The target is an archaeal protein containing a winged helix DNA-binding domain. The site considered here is a largely hydrophobic surface of helices and loops, with some charged and polar side chains among them.

Target sequence: MEKFVEETLPIPRELDPVLMNPKRFLIASLLYMLGPQTMSFIQKALKIPWGPLYTHLKRMEDEGYVRTRRVITPLGPRTMIELTERGIEAYKRLLNELQKITSLHMNSQRLGR

The starting design is a 75-residue minibinder: DEDEDDEEEQVLFLKFFLQHPKLFRAVLRVLENKGNREAYAEFVEALEENPGDDDEDVMSVFKKFFDKLYEKLKQ

Co-folded model of the target and the binder:
């Protein structure tokens, strides 16, 4: 029987488990800020080894947060990664929840402002 | 297996987020205000206010990410 630690985990369920990972958070942030990007650009920007990068993108794709798209450029066809609408909404929700957590934490520490 | 490792990384990320609230507020402002150079400047300031930090892997990744983003936005 596997040990289960559901109720003792410090992560609130409102925090998306796919996007609340340091590397996947940065991938989503990059795609949100800059729009569709190639695998090569993502790899170079975040300095993530290719294997783990494929694994992270697969996790996001399985959740429906990213998709791949073939585009034709002057340099030939390229595979682009982009956030889906579902991915954009999940990312914005995560940012909002993180802001709430940060604001509540800061307010409780700064009582006598 | 990977789910278990993923949960450990998520816990560490949340702890880091809560241990550096001013930094992450600045990060969130940059992300909510795409292309805003003033928000990026606040992020750089927040990094400088965090002296002698031992969490260099996470901080280094965030700094390099936002430096790259800033360079891209200048184009």
């Amino acid at each position: 029987m596997e040990k289960f630690v559901e109720e003792t985990l410090p992560i609130p369920r409102e925090l998306d488990p796919v996007l609340m990972n340091p590397k996947r958070f940065l991938i989503a942030s990059l795609l949100y800020m800059l729009g569709p990007q190639t695998m090569s650009f993502i790899q170079k920007a975040l300095k993530i080894p290719w294997g783990p990068l494929y694994t992270h993108l697969k996790r996001m794709e399985d959740e429906g947060y990213v998709r791949t798209r073939r585009v034709i450029t002057p340099l030939g066809p390229r595979t682009m990664i982009e956030l889906t609408e579902r991915g954009i909404e999940a990312y914005k929700r995560l940012l909002n929840e993180l802001q709430k957590i940060t604001s509540l934490h800061m307010n409780s520490q700064r009582l006598g402002r | 297996d990977e789910d278990e490792d993923d949960e450990e990384e998520q816990v560490l990320f949340l702890k880091f987020f809560l241990q550096h609230p001013k930094l992450f507020r600045a990060v969130l402002r940059v992300l909510e205000n795409k292309g805003n150079r003033e928000a990026y400047a606040e992020f750089v300031e927040a990094l400088e206010e965090n002296p002698g930090d031992d969490d260099e892997d996470v901080m280094s990744v965030f700094k390099k990410f936002f430096d790259k983003l800033y360079e891209k936005l200048k184009q």

The structures and outcomes that follow are computed predictions, and none has been checked by experiment. Each variant is compared with the parent sequence, meaning the best design up to that point.

## Variant 1: helix 2

Q: What does R25E/L31I do to the starting design?

A: Expected binding stays about the same, so neither edit is kept. Binder position 25 only grazes the target's T102 and M106 with either charge. At position 31, isoleucine trades the target's F25 for Y32 and Y91 while holding M33 and L95.

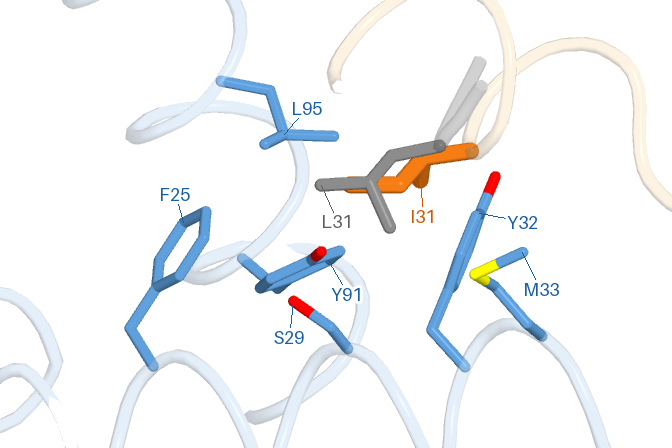
L31I near the target's F25, Y32, M33, Y91 and L95, with the old side chain gray, the new one orange and target residues blue. In every panel, a dashed line is a polar contact in that particular model; the text counts only contacts that most of the models share.

## Variant 2: positions 10, 13 and 25

Q: How does Q10D/F13A/R25E fare?

A: It is expected to be a weaker binder and is dropped. In the parent sequence, Q10 hydrogen-bonds to the backbone of the target's P17, and F13 lies against the target's M20, N21, P22 and F25. Losing that ring plausibly costs packing, but the variant cannot be placed reliably on the target.

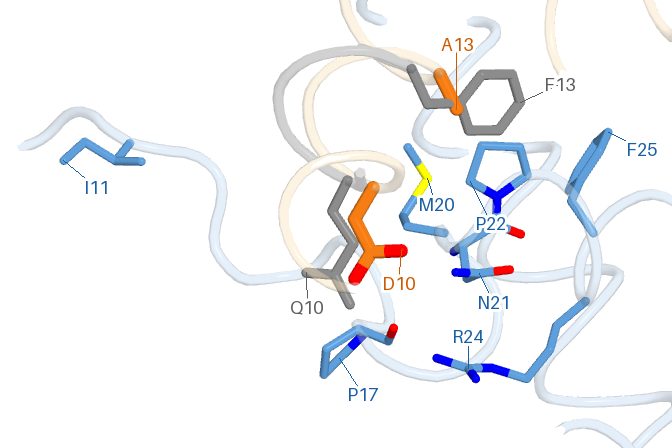
Q10D/F13A beside the target's P17, M20, N21, P22 and F25.

## Variant 3: the N-terminus

Q: What follows from E2N/D6E?

A: Predicted binding hardly moves, and the parent sequence stays. Binder E6 preserves the salt bridges to the target's R24 and R59 but loses the hydrogen bond to its N21, so either acid seems to serve. Position 2 makes little contact in either form.

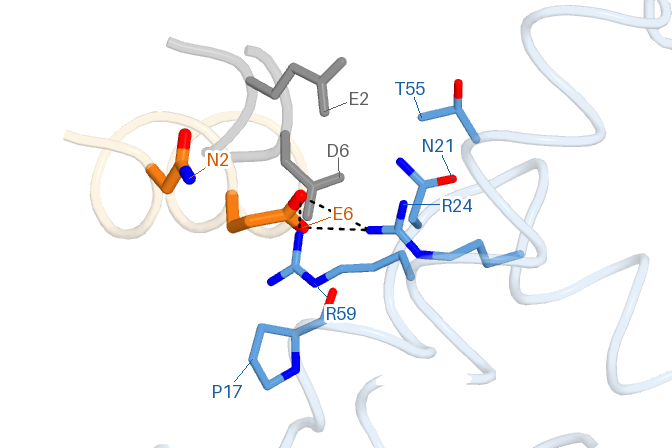
D6E/E2N near the target's N21, R24, T55 and R59.

## Variant 4: positions 10 and 64

Q: What is the effect of Q10S/K64D?

A: An equally strong binder is expected, and the edits are set aside. Binder S10 rests on the target's M20, giving up glutamine's contacts with the target's I11 and P17. Neither side chain at binder position 64 touches the target consistently.

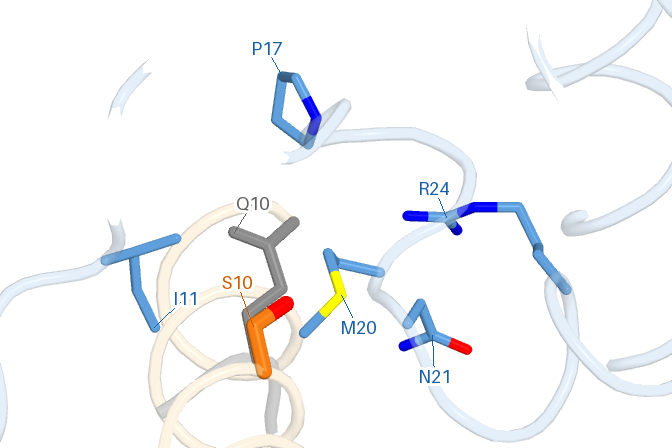
Q10S beside the target's I11, P17 and M20.

## Variant 5: three helices

Q: Where does E2K/L18F/L28M/L69K lead?

A: To an expected weaker binder, which is discarded. No dependable binding geometry emerges, so the cause is uncertain. One candidate is L69K, which puts a charge where leucine meets the target's hydrophobic M33 and L34. L28M also alters a contact with the target's L95, L98 and Q99.

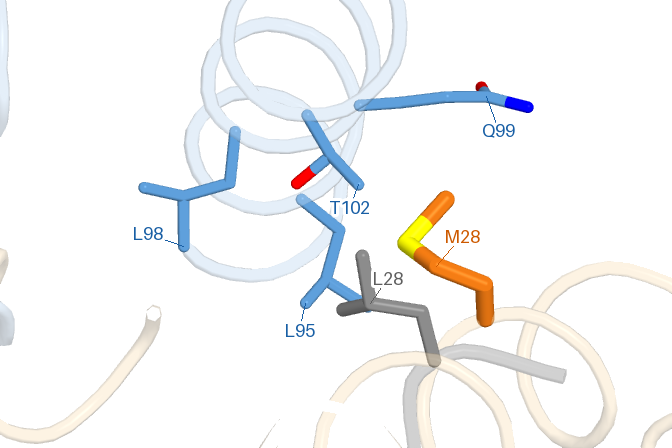
L28M near the target's L95, L98, Q99 and T102.

## Variant 6: helices 1 and 4

Q: How does L14Y/L18V/K68F compare?

A: It is expected to be a stronger binder and becomes the parent sequence. Where binder L14 meets the target's L15 and M20, tyrosine spreads over L9, I11, P12 and L15. Binder V18 settles against the target's H105. Binder F68 covers the target's F41, K44 and A45, an area lysine only skims. Broader nonpolar packing probably helps, though the edits share the credit.

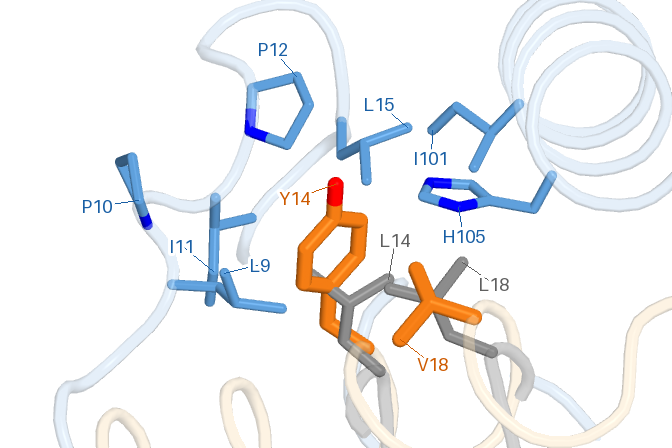
L14Y/L18V with the target's L9, I11, P12, L15 and H105.

## Variant 7: positions 9 and 65

Q: What happens with E9K/F65S?

A: Binding is expected to weaken, so the pair is rejected. Binder F65 sits among the target's L26, S29, L30 and L46, a mostly greasy patch that serine seems too small and polar to fill. E9K also removes a hydrogen bond to the target's N21.

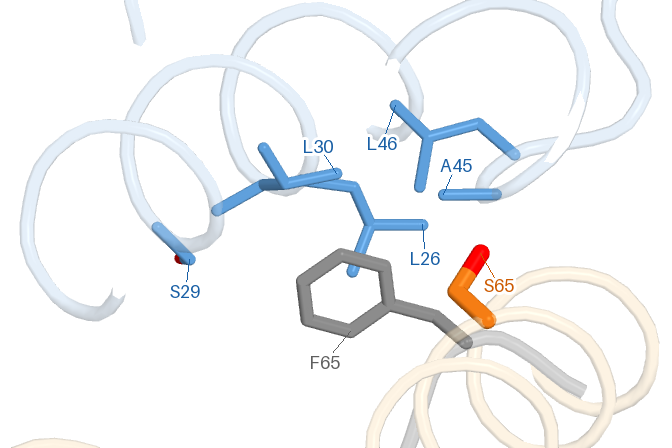
F65S facing the target's L26, S29, L30, A45 and L46.

## Variant 8: positions 17 and 61

Q: What does F17I/V61L bring?

A: A much stronger binder is expected, and both edits enter the parent sequence. At binder position 61, valine reaches only the target's L26, while the longer leucine adds P22 and K23. Binder I17 touches the target's L98 more lightly than phenylalanine does, but binder F24 gains the target's T102, and binder D6 a hydrogen bond to its N21. The pair may let the helices seat better.

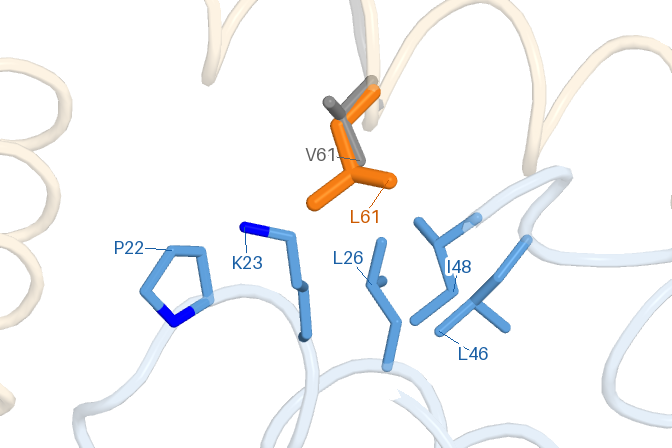
V61L beside the target's P22, K23 and L26.

## Variant 9: positions 21 and 61

Q: How does P21N/L61V turn out?

A: The expectation is a weaker binder, and the parent sequence stands. Binder P21 nestles against the target's H105, M106 and Q109, whereas asparagine meets only T102. Returning binder position 61 to valine gives up the target's P22 and K23. Either loss could matter.

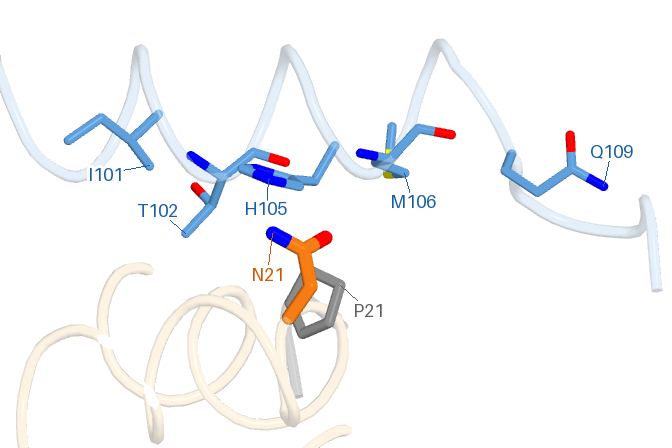
P21N near the target's T102, H105, M106 and Q109.

## Variant 10: positions 13 and 31

Q: What about F13W/L31I?

A: This pair is expected to bind more weakly and is not kept. Binder W13 hydrogen-bonds to the backbone of the target's M20 but leaves its N21, and binder I31 adds the target's Y32, Y91 and L95. Meanwhile, binder Q10 and V58 lose packing on the target's P17 and P22, respectively. The bulkier ring may be displacing its neighbors.

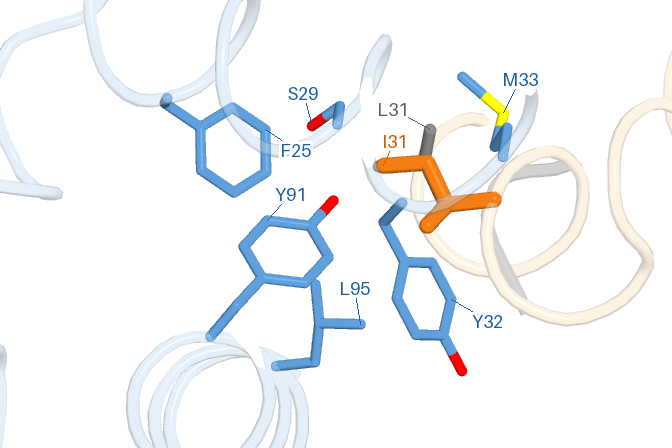
L31I among the target's F25, S29, Y32, M33, Y91 and L95.

## Variant 11: positions 15, 21 and 65

Q: What comes of K15E/P21L/F65H?

A: A far weaker binder is expected, and all three edits are dropped. Binder H65 still reaches the target's L26, L30 and L46, but its polar ring probably suits them poorly. Binder L21 exchanges the target's Q109 for T102, and position 15 remains peripheral. Binder F24, L61 and F68 lose some packing too.

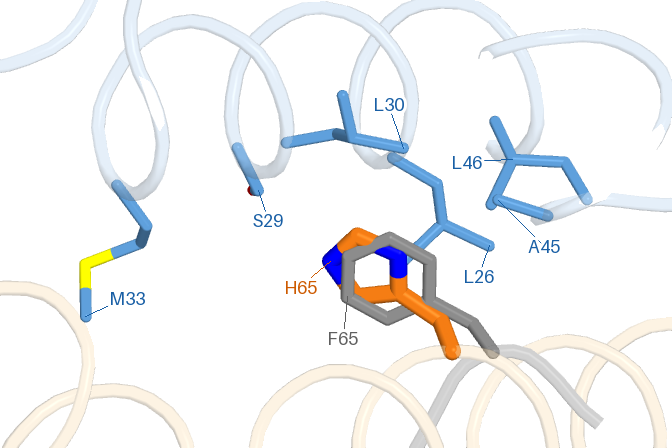
F65H against the target's L26, S29, L30, M33 and L46.

## Variant 12: positions 11, 17 and 24

Q: How does V11R/I17L/F24L perform?

A: Weaker binding is expected, leaving the parent sequence in place. Binder F24 spans the target's F25, L98 and T102, but leucine retains only T102. Binder L17 gains a firmer contact with the target's M20, apparently too little to compensate. Binder position 11 just brushes the target's I11 either way.

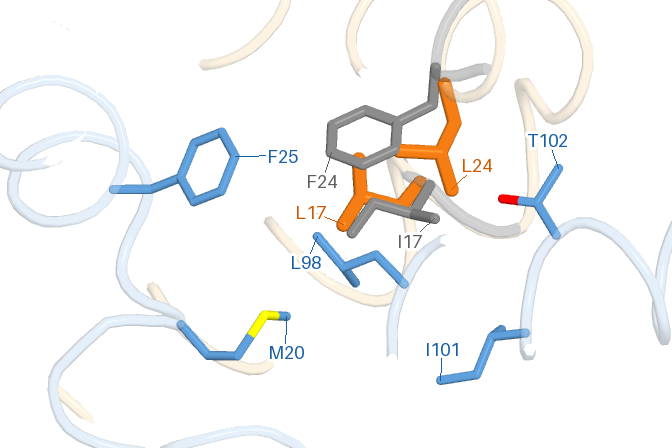
F24L/I17L near the target's M20, F25, L98 and T102.

## Variant 13: positions 15 and 58

Q: What does K15R/V58I do?

A: It is expected to match the parent sequence and is not adopted. Both edits are conservative. Binder position 58 leans on the target's P22 as valine or isoleucine, and position 15 stays at the fringe.

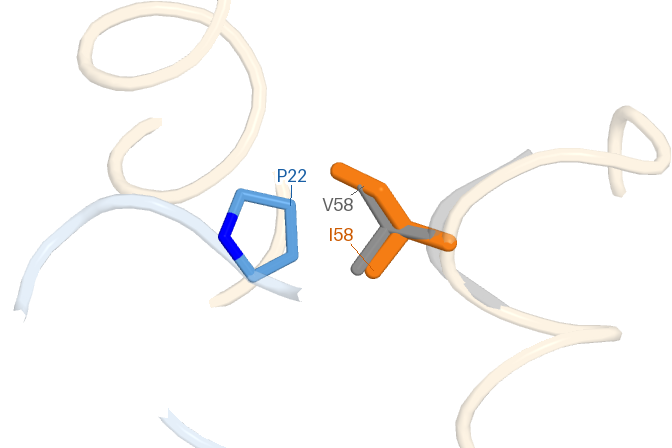
V58I next to the target's P22.

## Variant 14: positions 13 and 24

Q: What is the result of F13W/F24P?

A: The variant is expected to be a weaker binder and is discarded. Here binder W13 keeps phenylalanine's partners, although binder Q10 again loses packing on the target's P17. Binder P24 swaps the target's F25 for Q99, and a proline here may also distort helix 2.

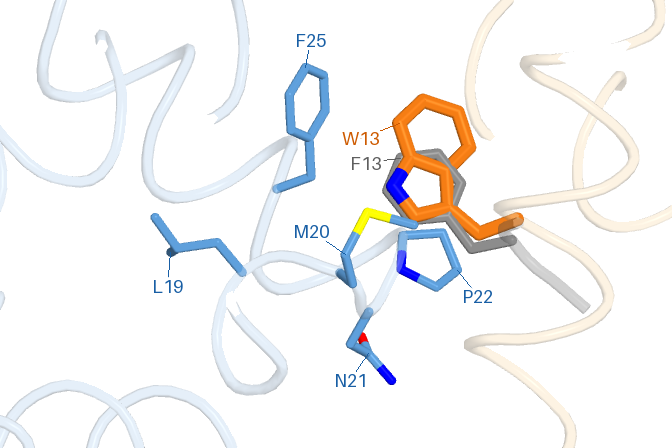
F13W beside the target's M20, N21, P22 and F25.

## Variant 15: helices 1 and 4

Q: Where does E9L/F62L/L69I/K72Y land?

A: Expected strength is roughly unchanged, so nothing carries forward. Binder L9 replaces polar bonds to the target's N21 and K23 with packing on its P22. Binder L62 and I69 loosen contact around the target's F25, L26 and M33, while binder Y72 adds the target's L34. Gains and losses may cancel.

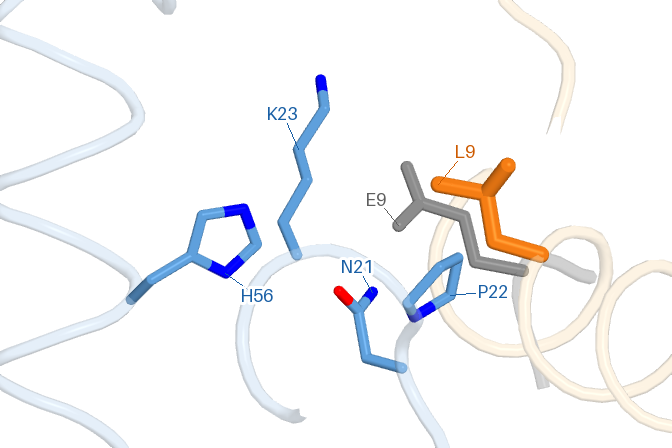
E9L near the target's N21, P22 and K23.

## Variant 16: in and near helix 2

Q: How does Q19R/L28F/V30I/L31I fare?

A: It is expected to be a stronger binder and takes over as the parent sequence. Binder F28 extends leucine's contact with the target's L98 and Q99 to L95 and T102. Binder I31 shifts from the target's F25 and S29 toward Y32, Y91 and L95, while positions 19 and 30 remain marginal. Since earlier variants with L31I show no gain, the larger ring at 28 is a plausible contributor, though it is never tested alone.

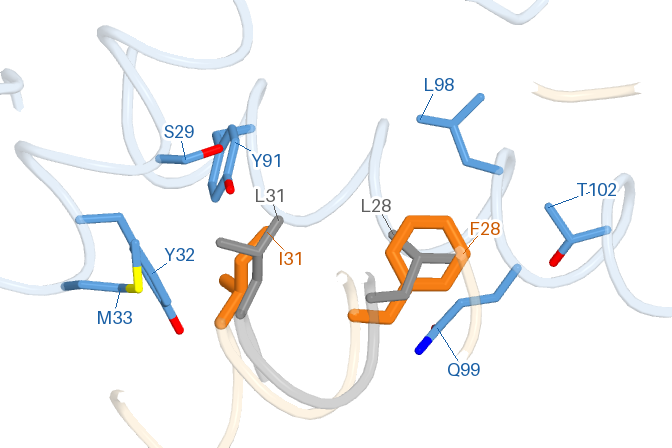
L31I/L28F against the target's Y32, M33, Y91, L98, Q99 and T102.

## Variant 17: positions 15 and 51

Q: What follows from K15R/P51R?

A: Stronger binding is expected, and the parent sequence takes both edits. Neither binder position touches the target steadily before or after, so the contacts do not explain the gain.

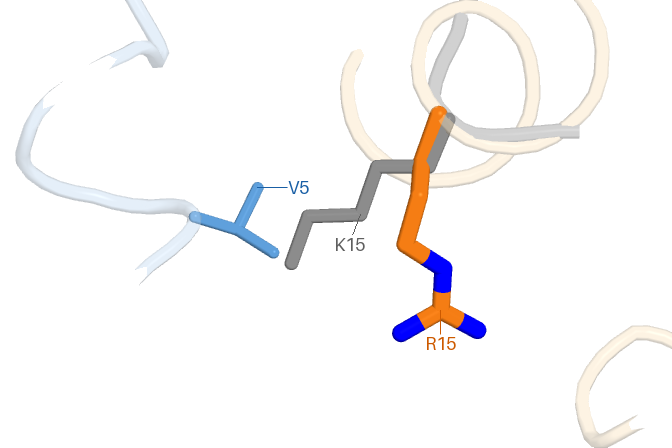
K15R shown with the target's V5.

## Variant 18: helix 1

Q: What is the effect of E2D/Q10S/V11E?

A: No real change in binding is expected, and the edits are left out. Binder S10 hydrogen-bonds to the backbone of the target's M20 instead of P17, and binder position 11 moves from the target's L9 to I11. Position 2 still has no steady partner.

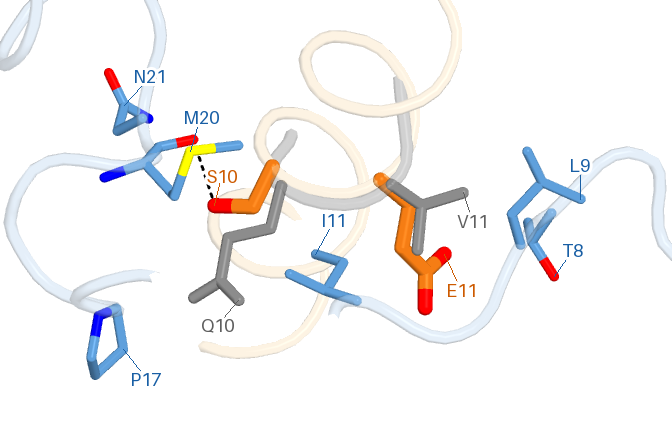
Q10S/V11E near the target's L9, I11, P17 and M20.

## What this target wants

The best design is variant 17, carrying L14Y/L18V/K68F, F17I/V61L, Q19R/L28F/V30I/L31I and K15R/P51R. It is expected to be a far stronger binder than the starting design, and its interface is modelled with confidence.

Final sequence: DEDEDDEEEQVLFYRFIVRHPKLFRAVFRIIENKGNREAYAEFVEALEENRGDDDEDVMSLFKKFFDFLYEKLKQ

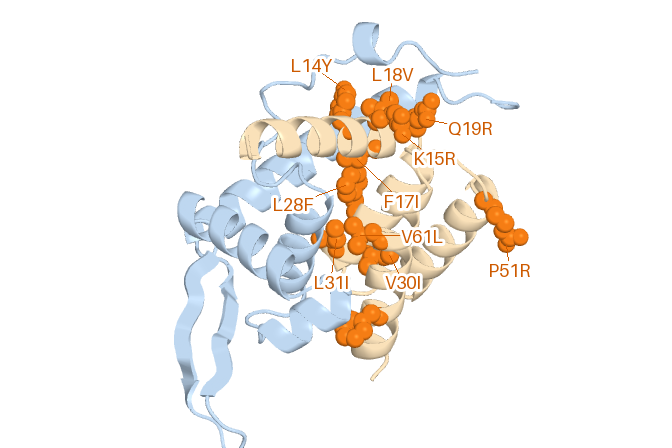
The final complex, with the target pale blue, the binder pale orange and side chains that differ from the start as orange spheres.

The predictions favor broad nonpolar packing from three binder helices, although edits always come in groups and individual preferences are inferred. On helix 1, they favor F13 against the target's M20, P22 and F25, and aromatic Y14 along the target's loop from I11 to L15. On helix 2, they favor P21 by the target's H105 and M106, aromatic F28 over its L95 and L98, and an aliphatic residue at 31 by its M33. On helix 4, they favor leucine at 61 by the target's P22 and L26, and phenylalanines at 65 and 68 over its L30, L46 and F41.

At the rim, binder D3 supplies a salt bridge to the target's R59, and an acid at binder position 6 pairs with its R24 and R59. Binder position 10 tolerates serine, and position 2 appears flexible.

The changes to avoid, judging by the variants predicted to be weaker, are polar side chains at binder positions 65 and 69, alanine or tryptophan at 13, replacing P21 or F24, and shortening L61.